# Design review: a minibinder against a gamma-glutamylcyclotransferase AIG2-like protein

The starting design was a helical minibinder of 94 residues that rested on its target mainly through helices 1 and 2. The target was a gamma-glutamylcyclotransferase AIG2-like domain-containing protein from Polyangiaceae, possibly represented here by a single domain.

Target sequence: MTTHEMVLFVYDNLMKGEEQHEWLATARPLGEATTTPEYALVDLGTTGALVQGGLVAVTGELYAIAPAALAALDVHRGHPILHRRAPIRLAGGQEAQAYLLSMEQAAGCRRVREGDWRKRRGAPGAVRARDNSPLVSWAKRRFDPPPR

Starting design: SMLEIIADNIANGLGSAIYMKGATPEDFAEYFDALEKVAKAHGYEELVSVIKKAKKLAVEAKEDPEIREALKKEAKKILDELLEAYEELEEREQ

On binder helix 1, Met2, Ile5 and Asn12 lay against target Trp23, His76 and Leu82, respectively, while binder Asn9 hydrogen-bonded to the backbone of target Val75. On helix 2, Asp27, Phe28, Glu30 and Tyr31 covered the target loop from Gly78 to Leu82. Binder Asp27 also formed a salt bridge with target Arg84, and binder Val38 met target Val75. From helix 4, Leu79 reached target Trp138 and Ala139.

All structures and binding effects here were computed and would need confirming by experiment.

## Step 1: Y19N and E30R

Y19N with E30R was predicted to be strongly unfavorable for binding. Binder Tyr19 had lacked a stable partner, while Glu30 had rested on target Pro80. The variant could not be placed reliably. Reversing a charge beside the target loop may have been costly, but neither edit was tested alone.

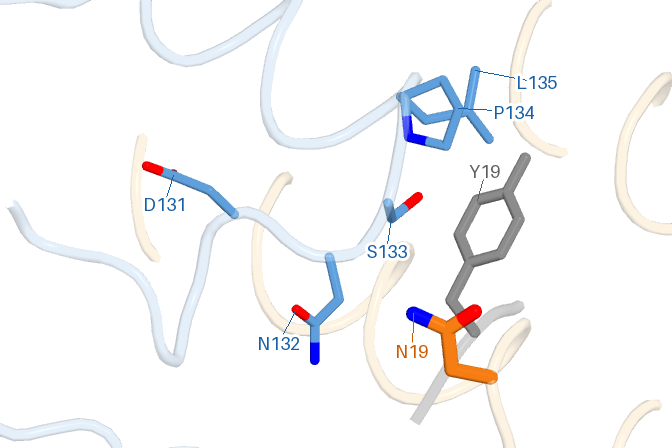
Y19N near target Asp131 to Leu135, with the old side chain gray, the new one orange and the target's residues blue. Each close-up shows one of several predicted models, with close polar atoms joined by dashes; only those that persist from model to model count as bonds in the text.

## Step 2: Y31H

The prediction for Y31H was sharply affinity-reducing. Binder Tyr31 had spread across target Gly78, Pro80, Ile81 and Leu82, and with histidine no dependable binding mode emerged. The smaller, more polar ring probably covered this largely nonpolar loop poorly.

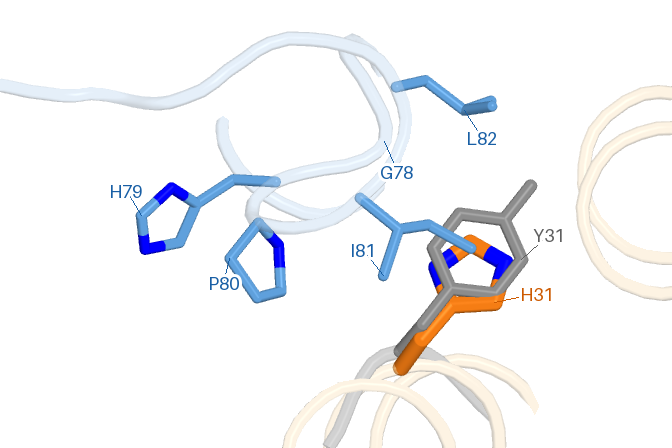
Y31H beside the target loop from Gly78 to Leu82.

## Step 3: I5T and A70E

The variant with I5T and A70E was expected to bind more tightly than the parent sequence, meaning the best design so far. Binder Ile5 had touched target His76, whereas threonine touched both Val75 and His76. Binder position 70 made no lasting contact before or after. The smaller branched side chain may have fitted the target helix better, though its effect was not isolated. Both edits were carried forward.

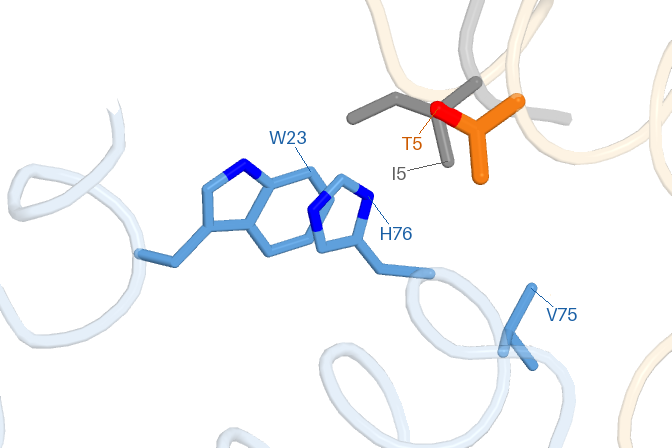
I5T with target Trp23, Val75 and His76.

## Step 4: Y31L and L35I

Carrying Y31L and L35I, the binder fell far short of the parent sequence in predicted binding. Binder Tyr31 had covered target Gly78, Pro80 and Ile81, and binder Leu35 had met target Val75. The variant's position was uncertain. Both replacements were hydrophobic, which suggested that shape also mattered along helix 2.

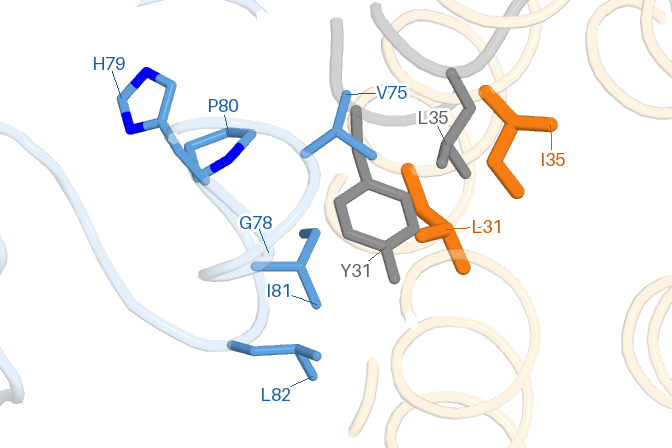
Y31L and L35I, laid onto the earlier design's pose, with target Val75 and Gly78 to Leu82.

## Step 5: N9E and V38L

N9E with V38L was computed to be highly unfavorable. Both binder positions had engaged target Val75, Asn9 through a hydrogen bond to its backbone, and the variant gave no trustworthy complex. Glutamate lacks asparagine's hydrogen-bond donor and leucine needs more room than valine, so either could have spoiled the fit.

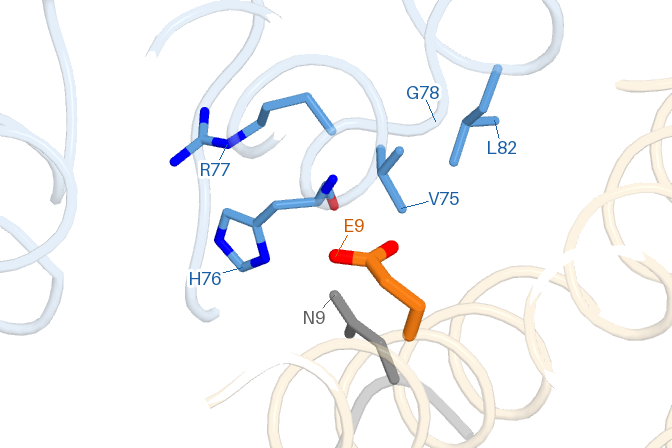
N9E with target Val75 to Gly78 and Leu82.

## Step 6: L14V and Y86D

L14V and Y86D together were modelled as affinity-reducing. Neither binder position held a consistent target contact before or after, yet the binder shifted. The contacts did not explain the loss, although valine and aspartate both tend to form helices less readily than the residues they replaced.

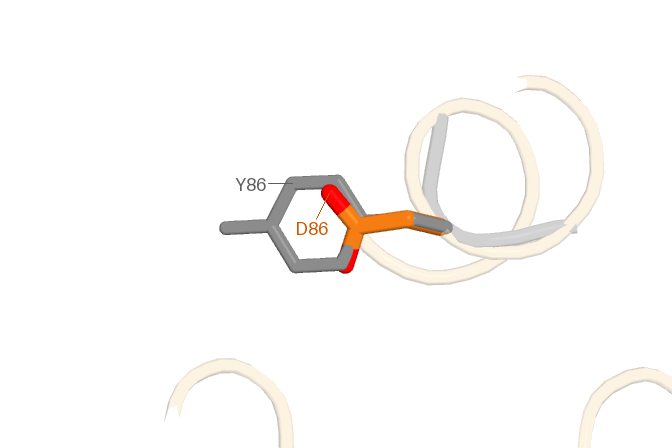
Y86D, with the old binder laid onto the new pose and no target residue near enough to draw.

## Step 7: N12F

The N12F variant was expected to bind much less tightly than the parent sequence. Binder Asn12 had lain against target Leu82, and phenylalanine left the binder without a well-defined placement. Despite that hydrophobic neighbor, the site may have lacked room for a rigid ring.

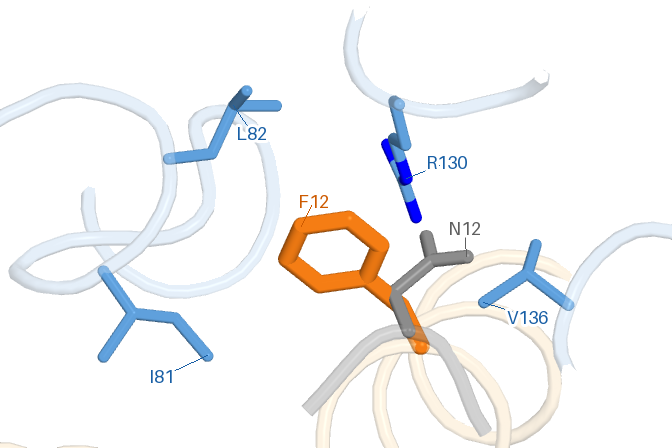
N12F with target Ile81, Leu82, Arg130 and Val136.

## Step 8: G15Y

With G15Y, the binder far outperformed the parent sequence in predicted binding. Binder Gly15 had made no sustained contact, but tyrosine lay against target Lys140 and Phe143. The binder repositioned, its Asp8 gaining a hydrogen bond to target Ser133 and its Tyr19 and Ala75 joining the packing around target Phe143.

An aromatic ring suits both a phenylalanine and the aliphatic stem of a lysine, and here it seemed to bring helices 1 and 4 onto a shared patch. Replacing glycine may also have steadied helix 1. The edit was carried forward.

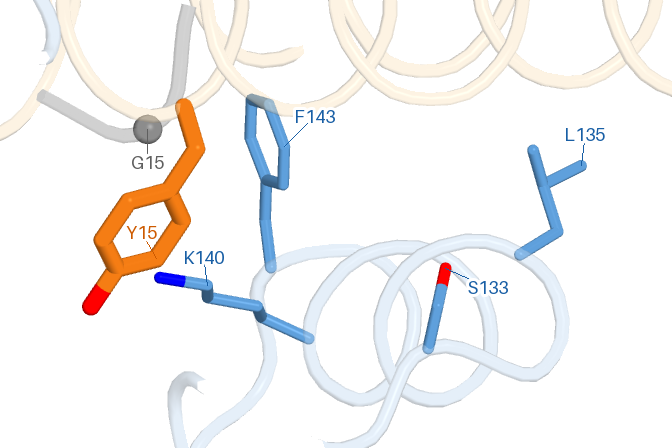
G15Y with target Ser133, Leu135, Lys140 and Phe143.

## Step 9: A11R and L14K

A11R with L14K was very unfavorable in the prediction. Binder Ala11 had sat against target Val136, a contact arginine did not keep. Binder position 14 went from grazing target Phe143 to grazing target Leu82. The binder moved, and although its Met2 gained packing, its Asp8 and Asn9 lost their hydrogen bonds to the target. Long, charged side chains probably fitted poorly against this nonpolar surface.

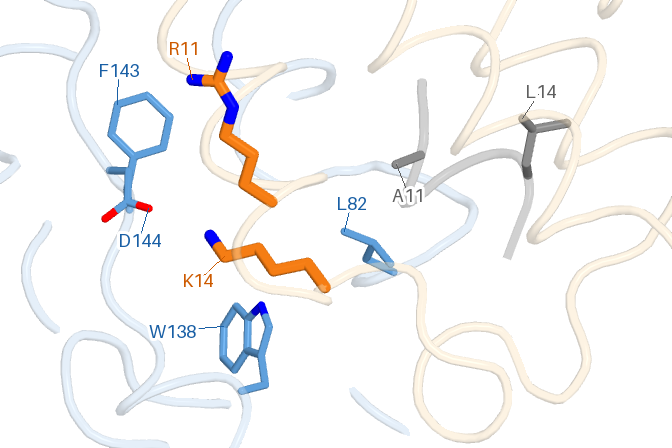
L14K and A11R, with the old binder laid onto the new pose, near target Leu82, Trp138, Phe143 and Asp144.

## Step 10: Y15F and Y31S

The computed effect of Y15F and Y31S was severely affinity-reducing. Binder Tyr15 had engaged target Lys140 and Phe143, and binder Tyr31 the loop around target Pro80. No reliable arrangement was found for the variant. Losing the ring at position 31 was the likelier cause, given step 2, but a role for the Tyr15 hydroxyl remained possible.

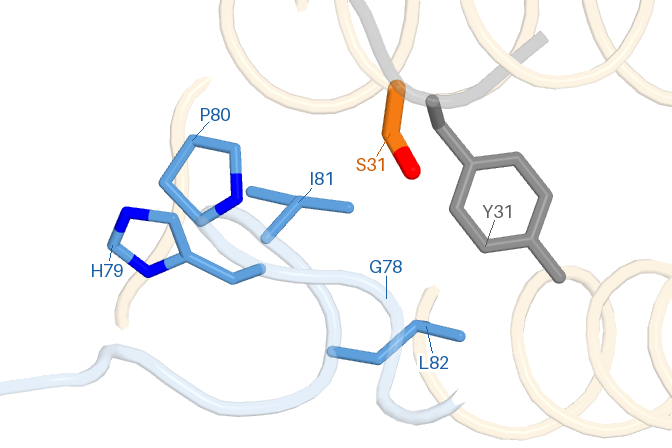
Y31S with target Gly78 to Leu82.

## Step 11: T5Y and K76E

The variant with T5Y and K76E was predicted to bind far more weakly than the parent sequence. Binder Thr5 had touched target Val75, while binder Lys76 had lain along target Arg142 and Phe143 and formed a salt bridge with target Asp144. The variant could not be positioned with confidence. Crowding by tyrosine and repulsion between glutamate and target Asp144 were both plausible.

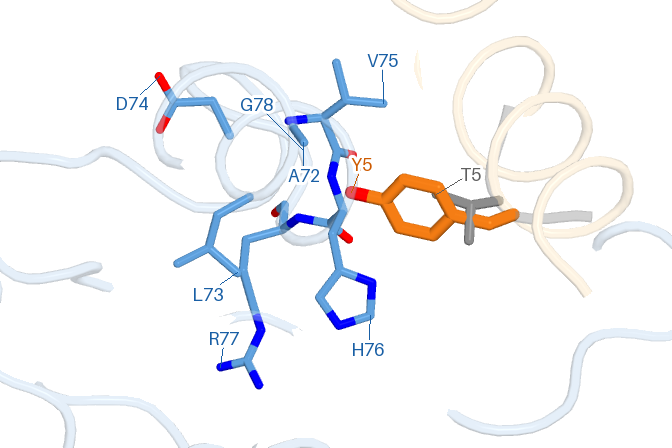
T5Y, laid onto the earlier design's pose, with target Ala72 to Gly78.

## Step 12: D27G

The binder bearing D27G underperformed the parent sequence in modelled binding. Binder Asp27 had rested on target Pro80 and paired with target Arg84, whereas glycine only brushed target Pro80 and Ile81. Binder Tyr31 picked up target Leu82, apparently too little to offset the lost salt bridge and packing.

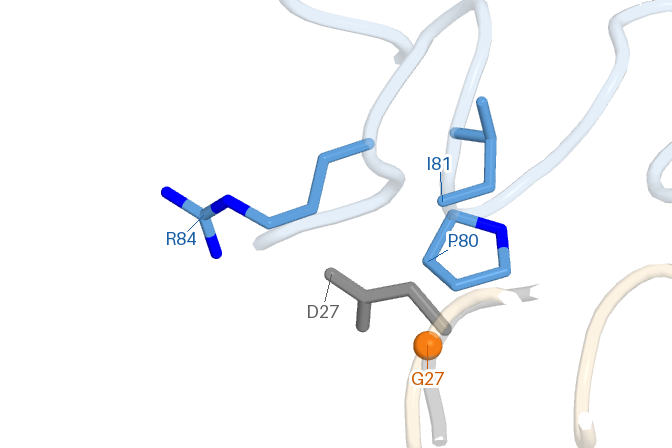
D27G with target Pro80, Ile81 and Arg84.

## Step 13: M20F

M20F was predicted to be strongly unfavorable. From a binder loop, Met20 had settled against target Ile81. Phenylalanine only skimmed target Ile81 and Glu104, and binder Thr5 lost target Val75. Flexible methionine probably conformed to this surface in a way that a flat ring could not.

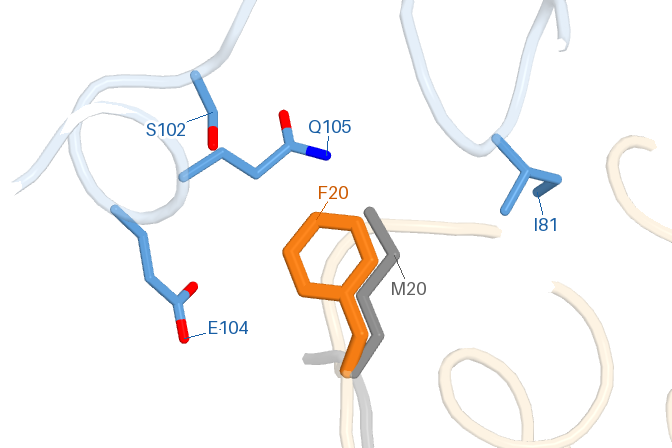
M20F with target Ile81, Ser102, Glu104 and Gln105.

## Step 14: Y31L and L83Q

The prediction for Y31L with L83Q was affinity-reducing. At binder position 31, leucine kept target Gly78 and Ile81 but lost Pro80. Binder position 83 exchanged target Trp138 for Val136. Binder Asn9 gained target Leu82, but packing at binder Thr5 and the hydrogen bonds from binder Asp8 and Glu30 disappeared. Reduced nonpolar coverage at either edited site could have explained the decline.

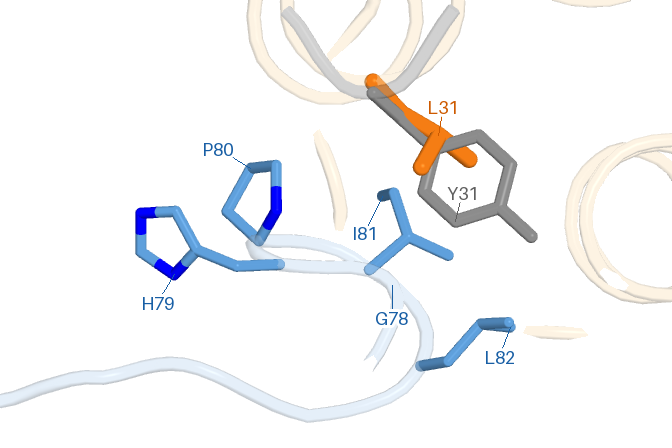
Y31L beside target Gly78 to Leu82.

## Step 15: L14N and K76R

The variant with L14N and K76R was expected to bind much less tightly than the parent sequence. Binder Leu14 had only grazed target Phe143, while binder Lys76 had engaged target Arg142 to Asp144. The variant's binding mode was unresolved. Arginine preserved the charge, so its different shape, or the loss of a hydrophobic residue in helix 1, may have been responsible.

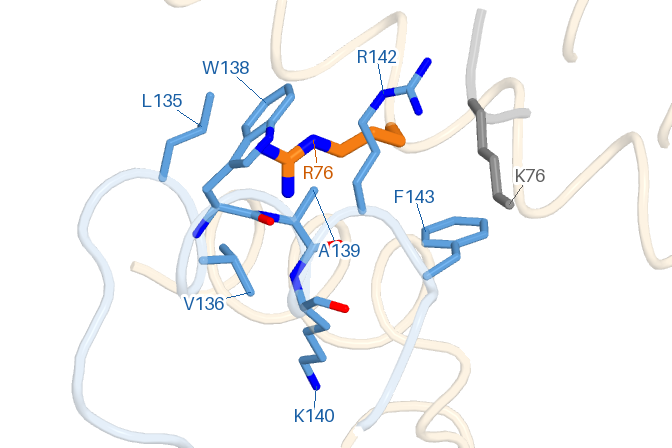
K76R, laid onto the earlier design's pose, with target residues including Ala139, Arg142 and Phe143.

## Step 16: A34G and E90K

Carrying A34G and E90K, the binder outperformed the parent sequence in computed binding. Binder position 34 stayed in marginal contact with target Val75, and position 90 had no regular partner in either form. Elsewhere, binder Thr5, Leu35 and Val38 gained contacts with target His76, Val75 and Ala71, respectively. Removing a methyl group may have let the helices approach more closely, though the charge reversal could also have contributed. Both edits were carried forward.

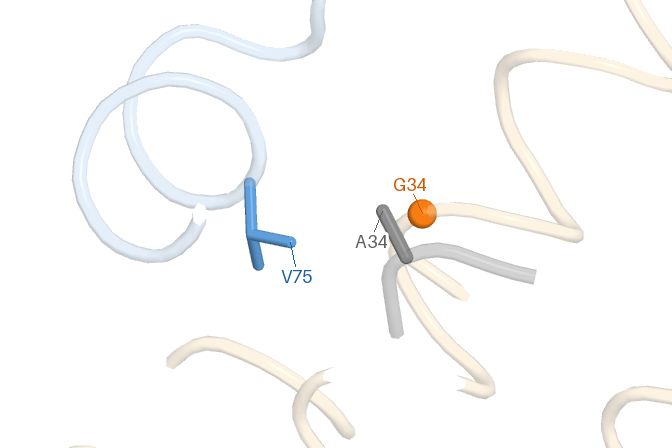
A34G with target Val75.

## Step 17: M20T and F28S

M20T with F28S was modelled as unfavorable. Binder Met20 and Phe28 had both pressed against target Ile81, but threonine lost that contact and serine scarcely kept it. Binder Ala23 gained contact with the same residue, probably a poor substitute for two large hydrophobic side chains.

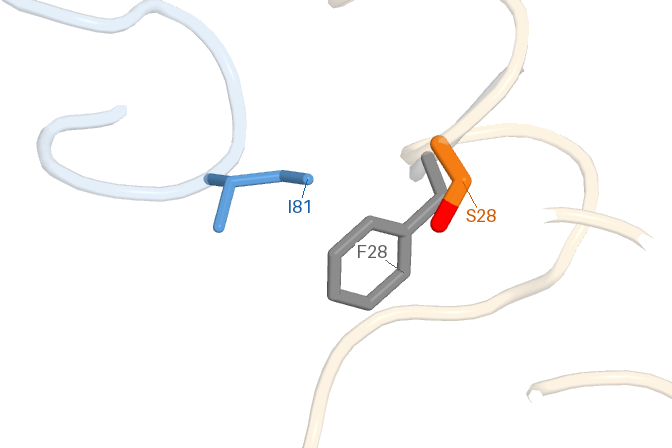
F28S with target Ile81.

## Step 18: N12Q and D80E

N12Q and D80E together were predicted to be roughly affinity-neutral. Binder position 12 traded target Val136 for Leu82 and Trp138, and binder position 80 lost its salt bridge with target Arg142. Binder Thr5 and Asp8 also lost contacts. Gains and losses may have balanced, and the parent sequence was retained.

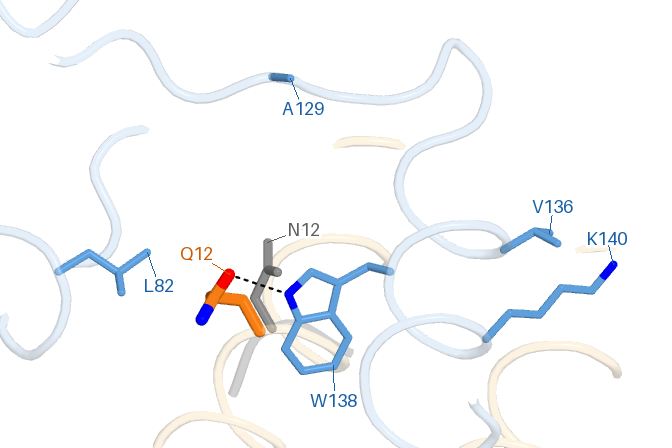
N12Q with target Leu82, Ala129, Val136, Trp138 and Lys140.

## The final design and what the target wants

The best design came from step 16 and carried I5T, G15Y, A34G, A70E and E90K. It was predicted to bind far better than the starting design, through a confidently modelled interface.

Final design: SMLETIADNIANGLYSAIYMKGATPEDFAEYFDGLEKVAKAHGYEELVSVIKKAKKLAVEAKEDPEIREELKKEAKKILDELLEAYEELKEREQ

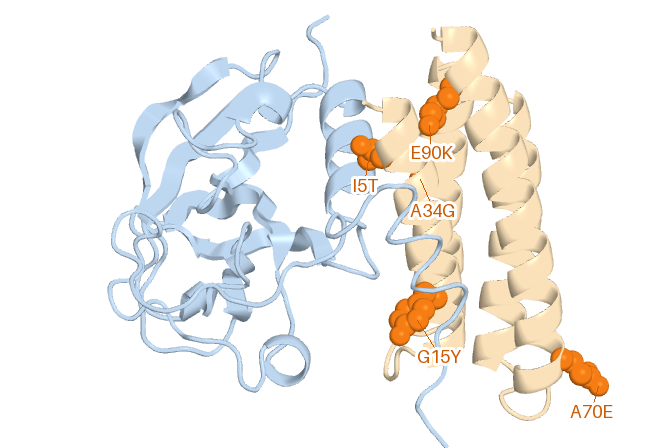
The whole final complex, with the target pale blue, the binder pale orange and the side chains that differ from the start as orange spheres.

The predictions favored a binder that covered three target patches. At the loop around target Pro80 and Ile81, they favored tyrosine at binder position 31, flexible methionine at 20, a large hydrophobic residue at 28 and aspartate at 27 to pair with target Arg84. Every variant lacking binder Tyr31 fared worse, although only histidine was tried alone.

At target Lys140 and Phe143, they favored tyrosine at binder position 15, the only edit shown to help by itself. Binder Ile18, Tyr19, Ala75, Lys76 and Leu79 completed the packing around target Phe143, and binder Leu83 reached target Leu135 and Trp138.

Around target Val75, they favored compact binder residues: Thr5, Gly34 and Val38, with Asn9 supplying the hydrogen bond to the target backbone. These preferences rested on paired edits and were less certain.

The predictions argued against phenylalanine at binder positions 12 and 20, and against removing the side chain at 27. More tentatively, they disfavored a bulky ring at 5, a long charged residue at 11, and replacing binder Leu14 or Lys76.